# Swapping side chains on a minibinder for a Vibrio AraC family regulator

The target was an AraC family transcriptional regulator from Vibrio sp. EA2.

Target sequence: SLTTVEMALPYPTDKRLIQICHLLQDQPASRQSIDEWGKRVGLTGRSVSRLFMNQTGMTFQKWRQRVRLLHALSLLLKPEPIAQVAYQCGYDSLSAFNQAFKLQFGCTASQLPLTLMQL

Starting binder: MEKLKELKRKQLEAAKDNPSLRDFINILIDIAEDEFKDSTEEENEYILKIVGSFLSFQIKRSQQ

Structure prediction before any mutation:
Amino acid sequence: SLTTVEMALPYPTDKRLIQICHLLQDQPASRQSIDEWGKRVGLTGRSVSRLFMNQTGMTFQKWRQRVRLLHALSLLLKPEPIAQVAYQCGYDSLSAFNQAFKLQFGCTASQLPLTLMQL
Amino acid sequence: MEKLKELKRKQLEAAKDNPSLRDFINILIDIAEDEFKDSTEEENEYILKIVGSFLSFQIKRSQQ
């Protein structure tokens, strides 16, 4: 069967969108809007949204969410409070972070530290 | 280190028929290797436990 863990980050081919992808990966907690990201490369947010979907097969927001969740994995290798991890990944609440994490990985991030941090 | 390399080998064998899970194993192990570069032995054991347990969970989940 197909994996329940889908973490692929398909890259766009347009150089301007590639630049946005690199910036998103460098700043996973950034709360800049799609319009603000577009402005950096001379595109409207609508153009970024359309081109991103056409070239990657996923929405800009879903792509950004995956980047944030990959960043969360690296942070969770350290014994940090989960609320702090959520904040460092750009989420406004632990509840939103746990929901996104559970949809991706099959468990909440809060369950992960309890299961793995029995040290 | 040897323990992380052995964990990778075992988990990739368990996921031999699941390309997406193999990709995830490689991603998480790469993250763990980066943390090993600047970590103490105690921190390395902690990382191994987290990564090993999480990968085992994902493999079991994929078999359901």

All structures and binding outcomes here are computed predictions, and none was measured in an assay.

## Round 1: I27L and I50T

With I27L and I50T, the binder's predicted engagement with the target was preserved. On the binder's second helix, L27 settled against the target's M7 and L70, which I27 had only grazed. On the third helix, I50 had rested on the target's L77 and L116, while the smaller, polar T50 just brushed L77. A gain and a loss may have cancelled. The starting design remained the reference.

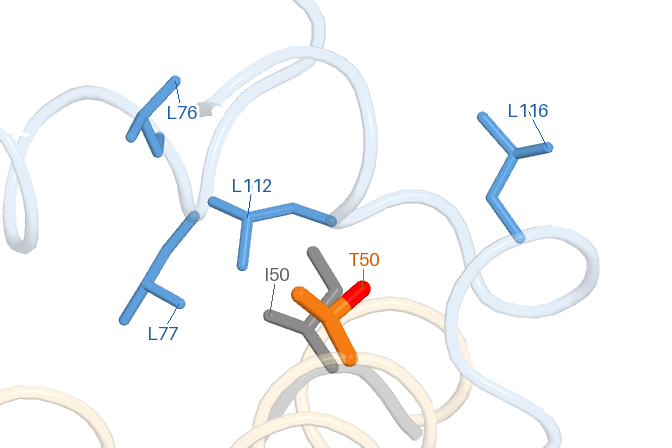
I50T near the target's L76, L77, L112 and L116, with the old side chain in gray, the new one in orange and target residues in blue. These views use one predicted model apiece and draw its polar contacts as dashes; only those that persist from model to model count as bonds in the text.

## Round 2: R61E

The binder was modified through R61E, and its predicted affinity fell. Near the end of the third helix, arginine had lain against the target's F105 and G106. Glutamate left that patch and only skimmed the target's S1, L2 and T3, although the binder's F54 picked up the target's F101. Arginine's long hydrocarbon stem probably covered a surface that the shorter acid could not.

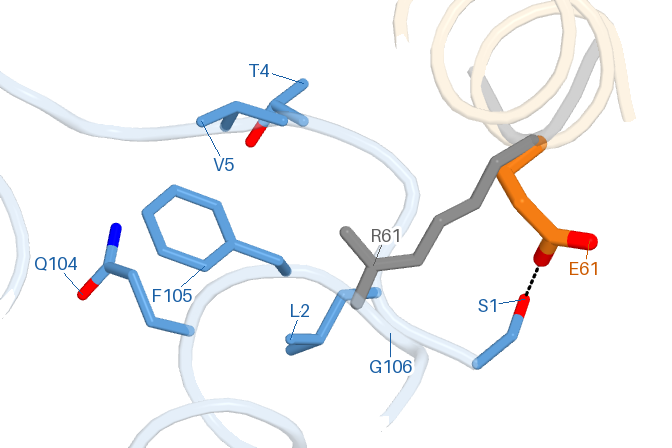
R61E with the target's S1, L2, F105 and G106.

## Round 3: F54Y

Relative to the reference, F54Y made the predicted interaction far weaker. F54, midway along the third helix, had nestled among the target's L73, F105 and L112. The variant could not be placed reliably on the target. Tyrosine adds only a hydroxyl, but such an oily pocket may offer it neither room nor a hydrogen-bond partner.

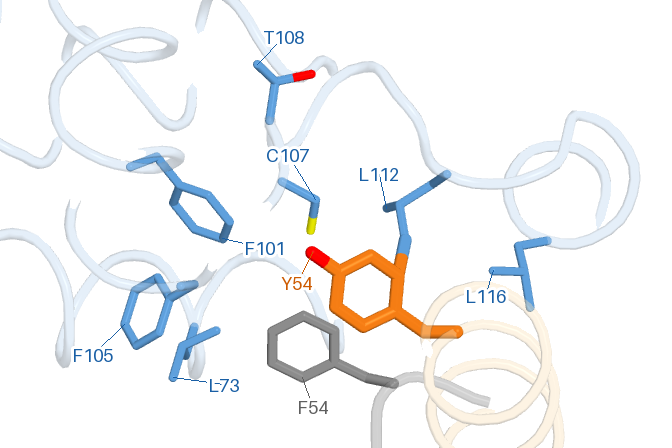
F54Y among the target's L73, F101, F105 and L112.

## Round 4: Q58K

Once the binder took on Q58K, its expected engagement was impaired. Q58, a helical turn beyond F54, had touched the target's V5 and hydrogen-bonded to the backbone of its F105. No dependable binding position emerged with lysine, whose longer, charged side chain may be a poor stand-in for a neutral amide here.

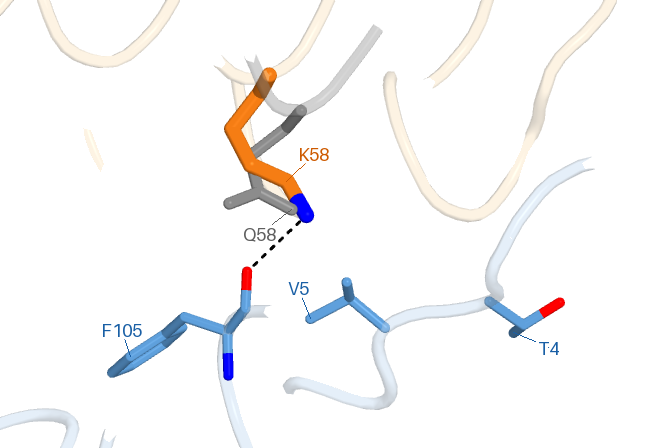
Q58K beside the target's T4, V5 and F105.

## Round 5: I47V and I50V

I47V and I50V went into the third helix together, and predicted affinity rose. Both valines kept the contact that the isoleucines had made with the target's L77. Position 50 let go of the target's L116, and the binder's Q58 lost the target's V5.

Those losses do not explain a gain. Slightly shorter hydrophobic side chains may have let the helix sit more comfortably, but this round could not credit either swap alone. The double variant became the reference.

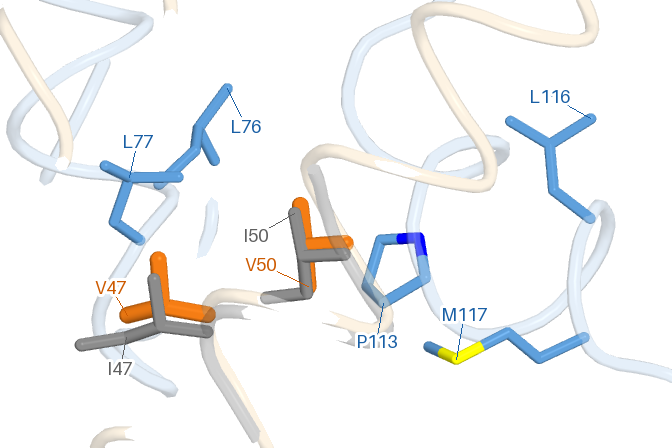
I47V and I50V with the target's L76, L77 and L116.

## Round 6: V47W

Compared with the new reference, V47W made modelled binding far weaker. Valine had sat against the target's L77, whereas the tryptophan variant had no trustworthy docked arrangement. Its bulky double ring probably needed more space than this spot offered.

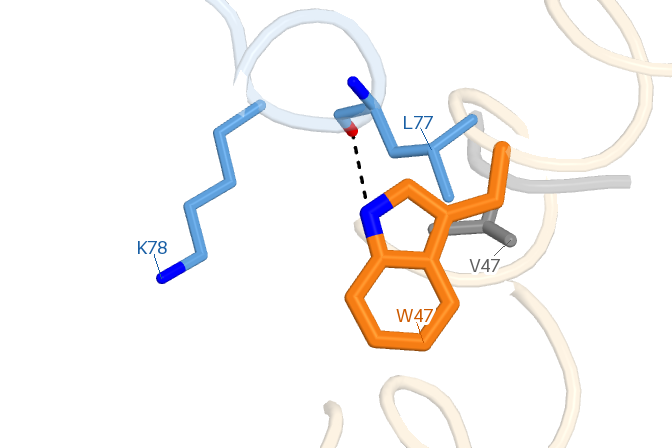
V47W next to the target's L77 and K78.

## Round 7: L28F

With L28F on the second helix, predicted engagement was enhanced. Leucine had contacted the target's L73, and phenylalanine kept that partner while extending to L77. The two target leucines lie a turn apart on one helix, and a broad, nonpolar ring seems well suited to spanning them. F28 joined the two valines in the reference.

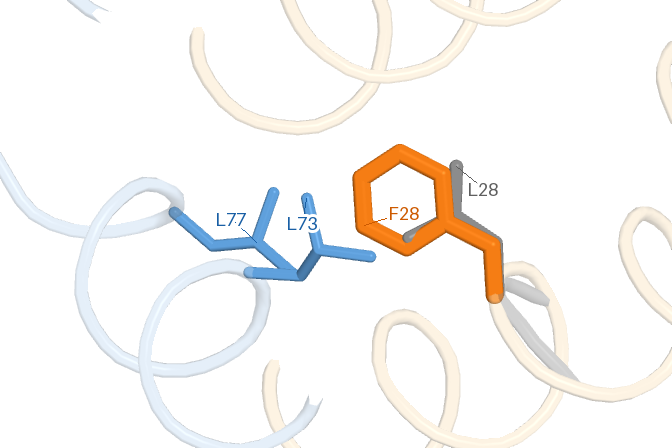
L28F against the target's L73 and L77.

## Round 8: V47I

V47I restored the binder's original isoleucine, and predicted affinity held steady. Either side chain leaned on the target's L77, so the extra carbon seemed to matter little. This suggests that I50V supplied the gain in round 5, though F28 had since been added nearby. The reference kept V47.

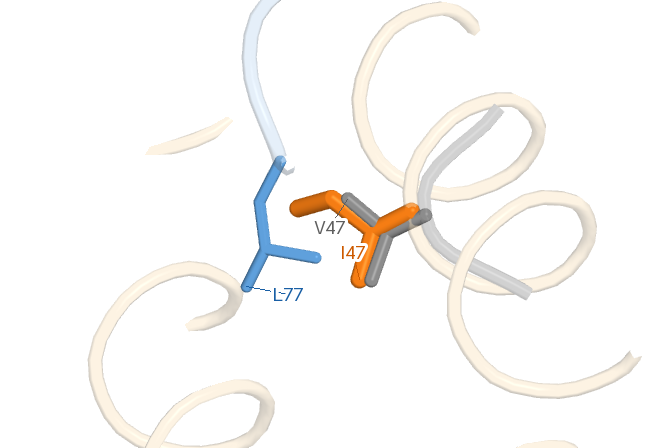
V47I beside the target's L77.

## Round 9: F24I and F57Y

Against the reference, F24I and F57Y made the computed interaction far weaker. F24, on the second helix, had bridged the target's V5, M7, L73 and F105, but isoleucine found no lasting partner. On the third helix, Y57 kept the target's C107 and lost G106.

The binder also shifted, bringing its I27 onto the target's T4 and A8 and taking its R61 off the target's T3. Losing the ring at 24 is a plausible cause, although the swaps were not tested separately.

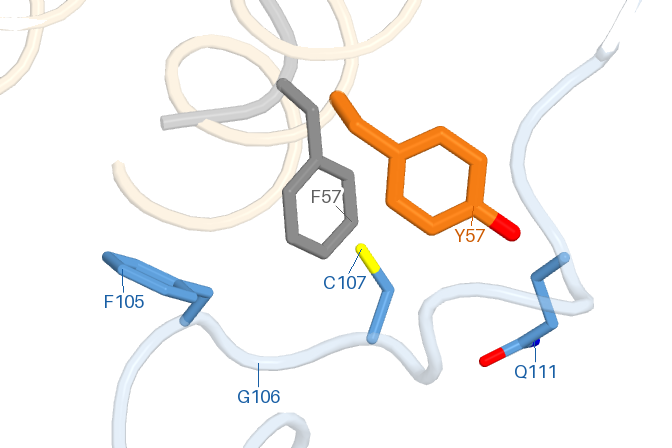
F57Y near the target's F105, G106 and C107.

## Round 10: N18M and F24Y

When the binder took on N18M and F24Y, its predicted engagement was greatly impaired. The binder's loop residue N18 had brushed the target's T4, and methionine made no persistent contact. Y24 held on to the target's F105 but lost V5, M7 and L73. The binder's I27 also left the target's M7, while its E35 gained the target's K78.

A hydroxyl may be unwelcome in the hydrophobic patch around position 24, but N18M could share the blame.

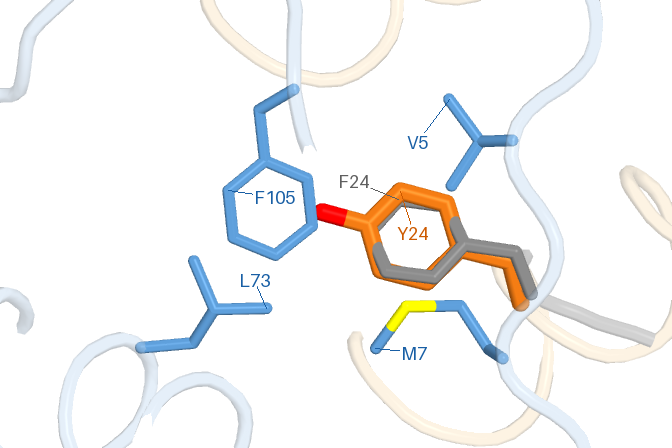
F24Y with the target's V5, M7, L73 and F105.

## Round 11: V50M

The binder was altered through V50M, and its expected affinity stayed level. Valine had rested on the target's L77, and the long, flexible methionine reached L112 and L116 as well. Touching more of the target brought no clear benefit, perhaps because holding a flexible chain still has a cost. V50 stayed.

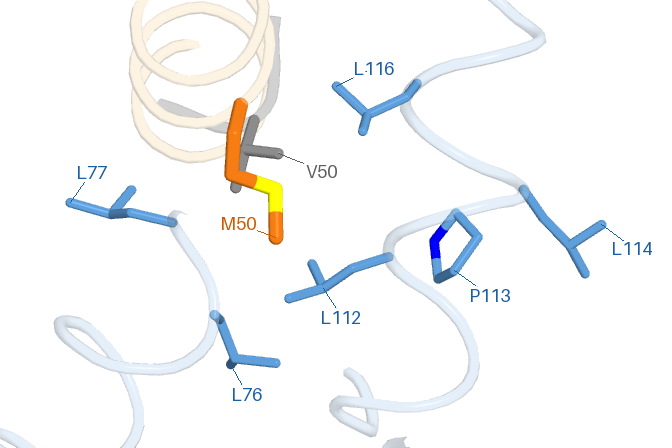
V50M among the target's L77, L112 and L116.

## Round 12: S20T

Relative to the reference, S20T made the predicted interaction stronger. Serine, near the start of the second helix, had made only glancing contact with the target's T4, V5 and E6. Threonine fitted against T4 and E6. Meanwhile, the binder's R61 gained hydrogen bonds with the target's T3, involving the backbones of both, and its S62 met the target's T4.

Threonine keeps the hydroxyl and adds a methyl, which may have helped seat the target's N-terminal loop. T20 was carried forward.

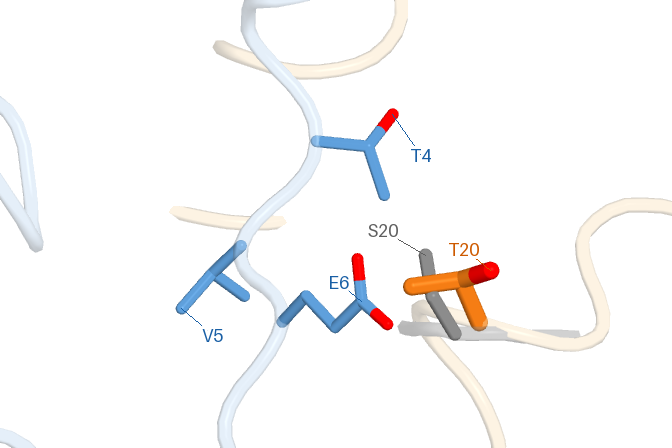
S20T alongside the target's T4, V5 and E6.

## Round 13: L21R

With L21R, the binder's modelled engagement was severely impaired. L21, next to T20, had only lightly touched the target's T4 and V5, yet the arginine variant yielded no reliable complex. Such faint contacts hardly explain the drop. A long, charged side chain might have disturbed the target's loop or the binder's own packing.

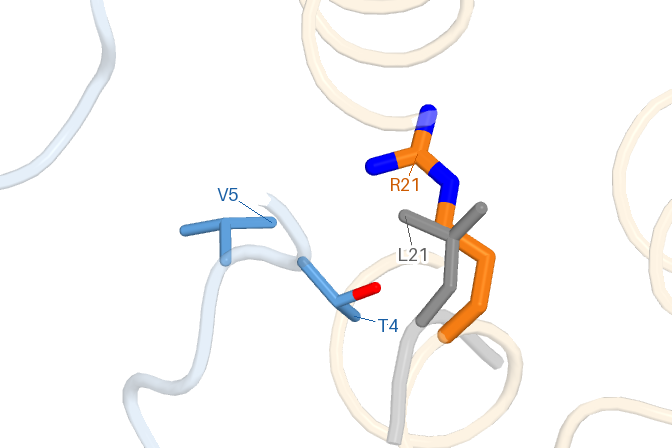
L21R laid onto the earlier design's pose, near the target's T4 and V5.

## Round 14: R61T

R61T changed the end of the third helix, and predicted affinity fell. Arginine had hydrogen-bonded with the target's T3 and lain against T3, F105 and G106. Threonine merely grazed the target's S1, and the binder's S62 lost the target's T4. As with glutamate, a shorter side chain apparently could not tie the two target regions together.

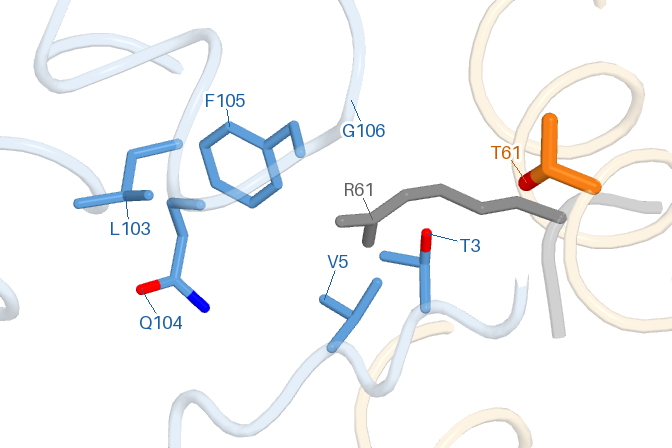
R61T with the target's T3, V5, F105 and G106.

## Round 15: F24W and Y46I

Measured against the reference design's prediction, F24W and Y46I made computed binding far weaker. F24 had covered the target's V5, M7, L73 and F105, while Y46, on the third helix, had lain across its L77, K78 and P79. The variant's placement was too uncertain to assign new contacts. Tryptophan may have crowded one site, isoleucine may have left the other uncovered, or both.

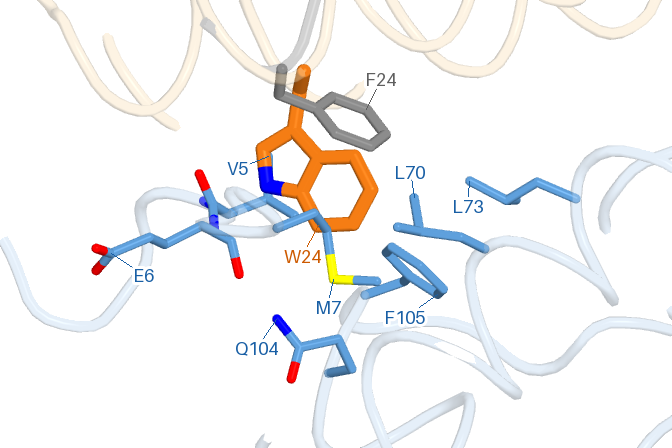
F24W laid onto the earlier design's pose, with the target's V5, M7, L73 and F105.

## Round 16: N44Q

After the binder took on N44Q, its predicted engagement was preserved. Neither amide at this third-helix position made consistent contact with the target, which probably explains why the extra length made little difference. The reference kept N44.

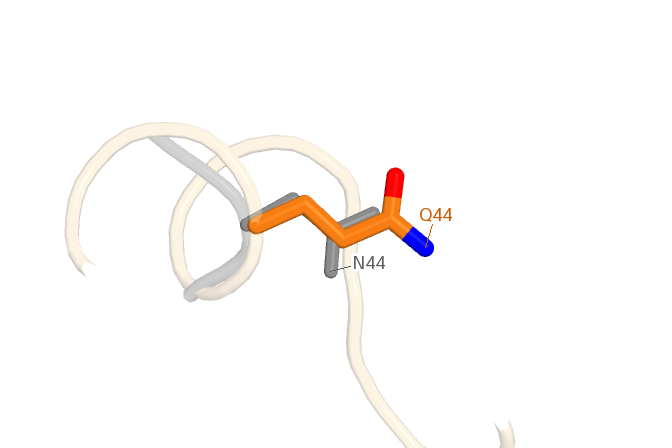
N44Q, with no target residue close enough to be drawn.

## Round 17: E35I and F54V

The binder was modified through E35I and F54V, and its predicted affinity fell sharply. On the second helix, I35 still touched the target's L77 but could not make glutamate's salt bridge to K78. F54 had met the target's L73, F101, F105 and L112, of which valine reached only L112.

The binder's N18, F24 and R61 also lost contacts with the target's N-terminal loop. New contacts, including a hydrogen bond from the binder's Y46 to the backbone of the target's L76, did not compensate. An underfilled pocket and a missing charge pair could both have contributed.

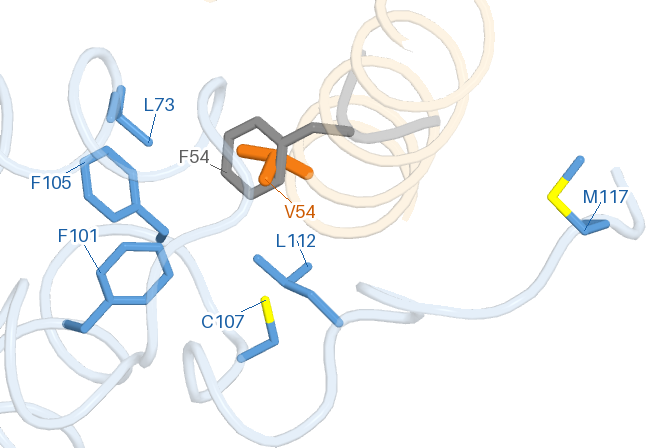
F54V among the target's L73, F101, F105 and L112.

## The resulting design

The best design was the one from round 12, carrying S20T, L28F, I47V and I50V. It was predicted to bind far better than the starting binder, and its modelled interface was confident.

Final binder: MEKLKELKRKQLEAAKDNPTLRDFINIFIDIAEDEFKDSTEEENEYVLKVVGSFLSFQIKRSQQ

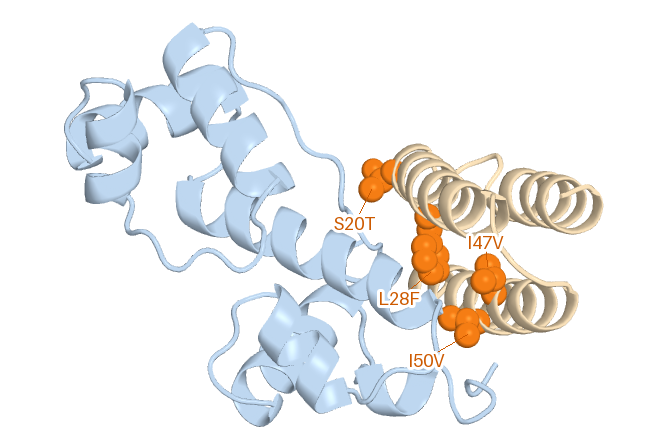
The whole final complex, with the target in pale blue, the binder in pale orange and side chains that differ from the start as orange spheres.

## What this target wants

The predictions favor close hydrophobic cover of the target's L73, L77, F105 and L112. On the binder, that means phenylalanine at 24, 28 and 54, valine or isoleucine at 47, and valine or methionine at 50. The case for F24 is less direct, since it was only ever replaced alongside another swap.

Around that core, they favor binder residues that hold the target's loops: T20 against T4 and E6, Q58 bonding to the backbone of F105, and a long R61 reaching from T3 to G106. The binder's E35 paired with the target's K78, its Y46 covered L77 to P79, and its F57 rested on G106 and C107, though none was tested alone.

The predictions argue against a hydroxyl on the binder's ring at 54, great bulk at 47, arginine at 21, lysine at 58 and shorter side chains at 61. Every variant that replaced F24 or F54 was predicted to bind far worse, so those rings are best left in place.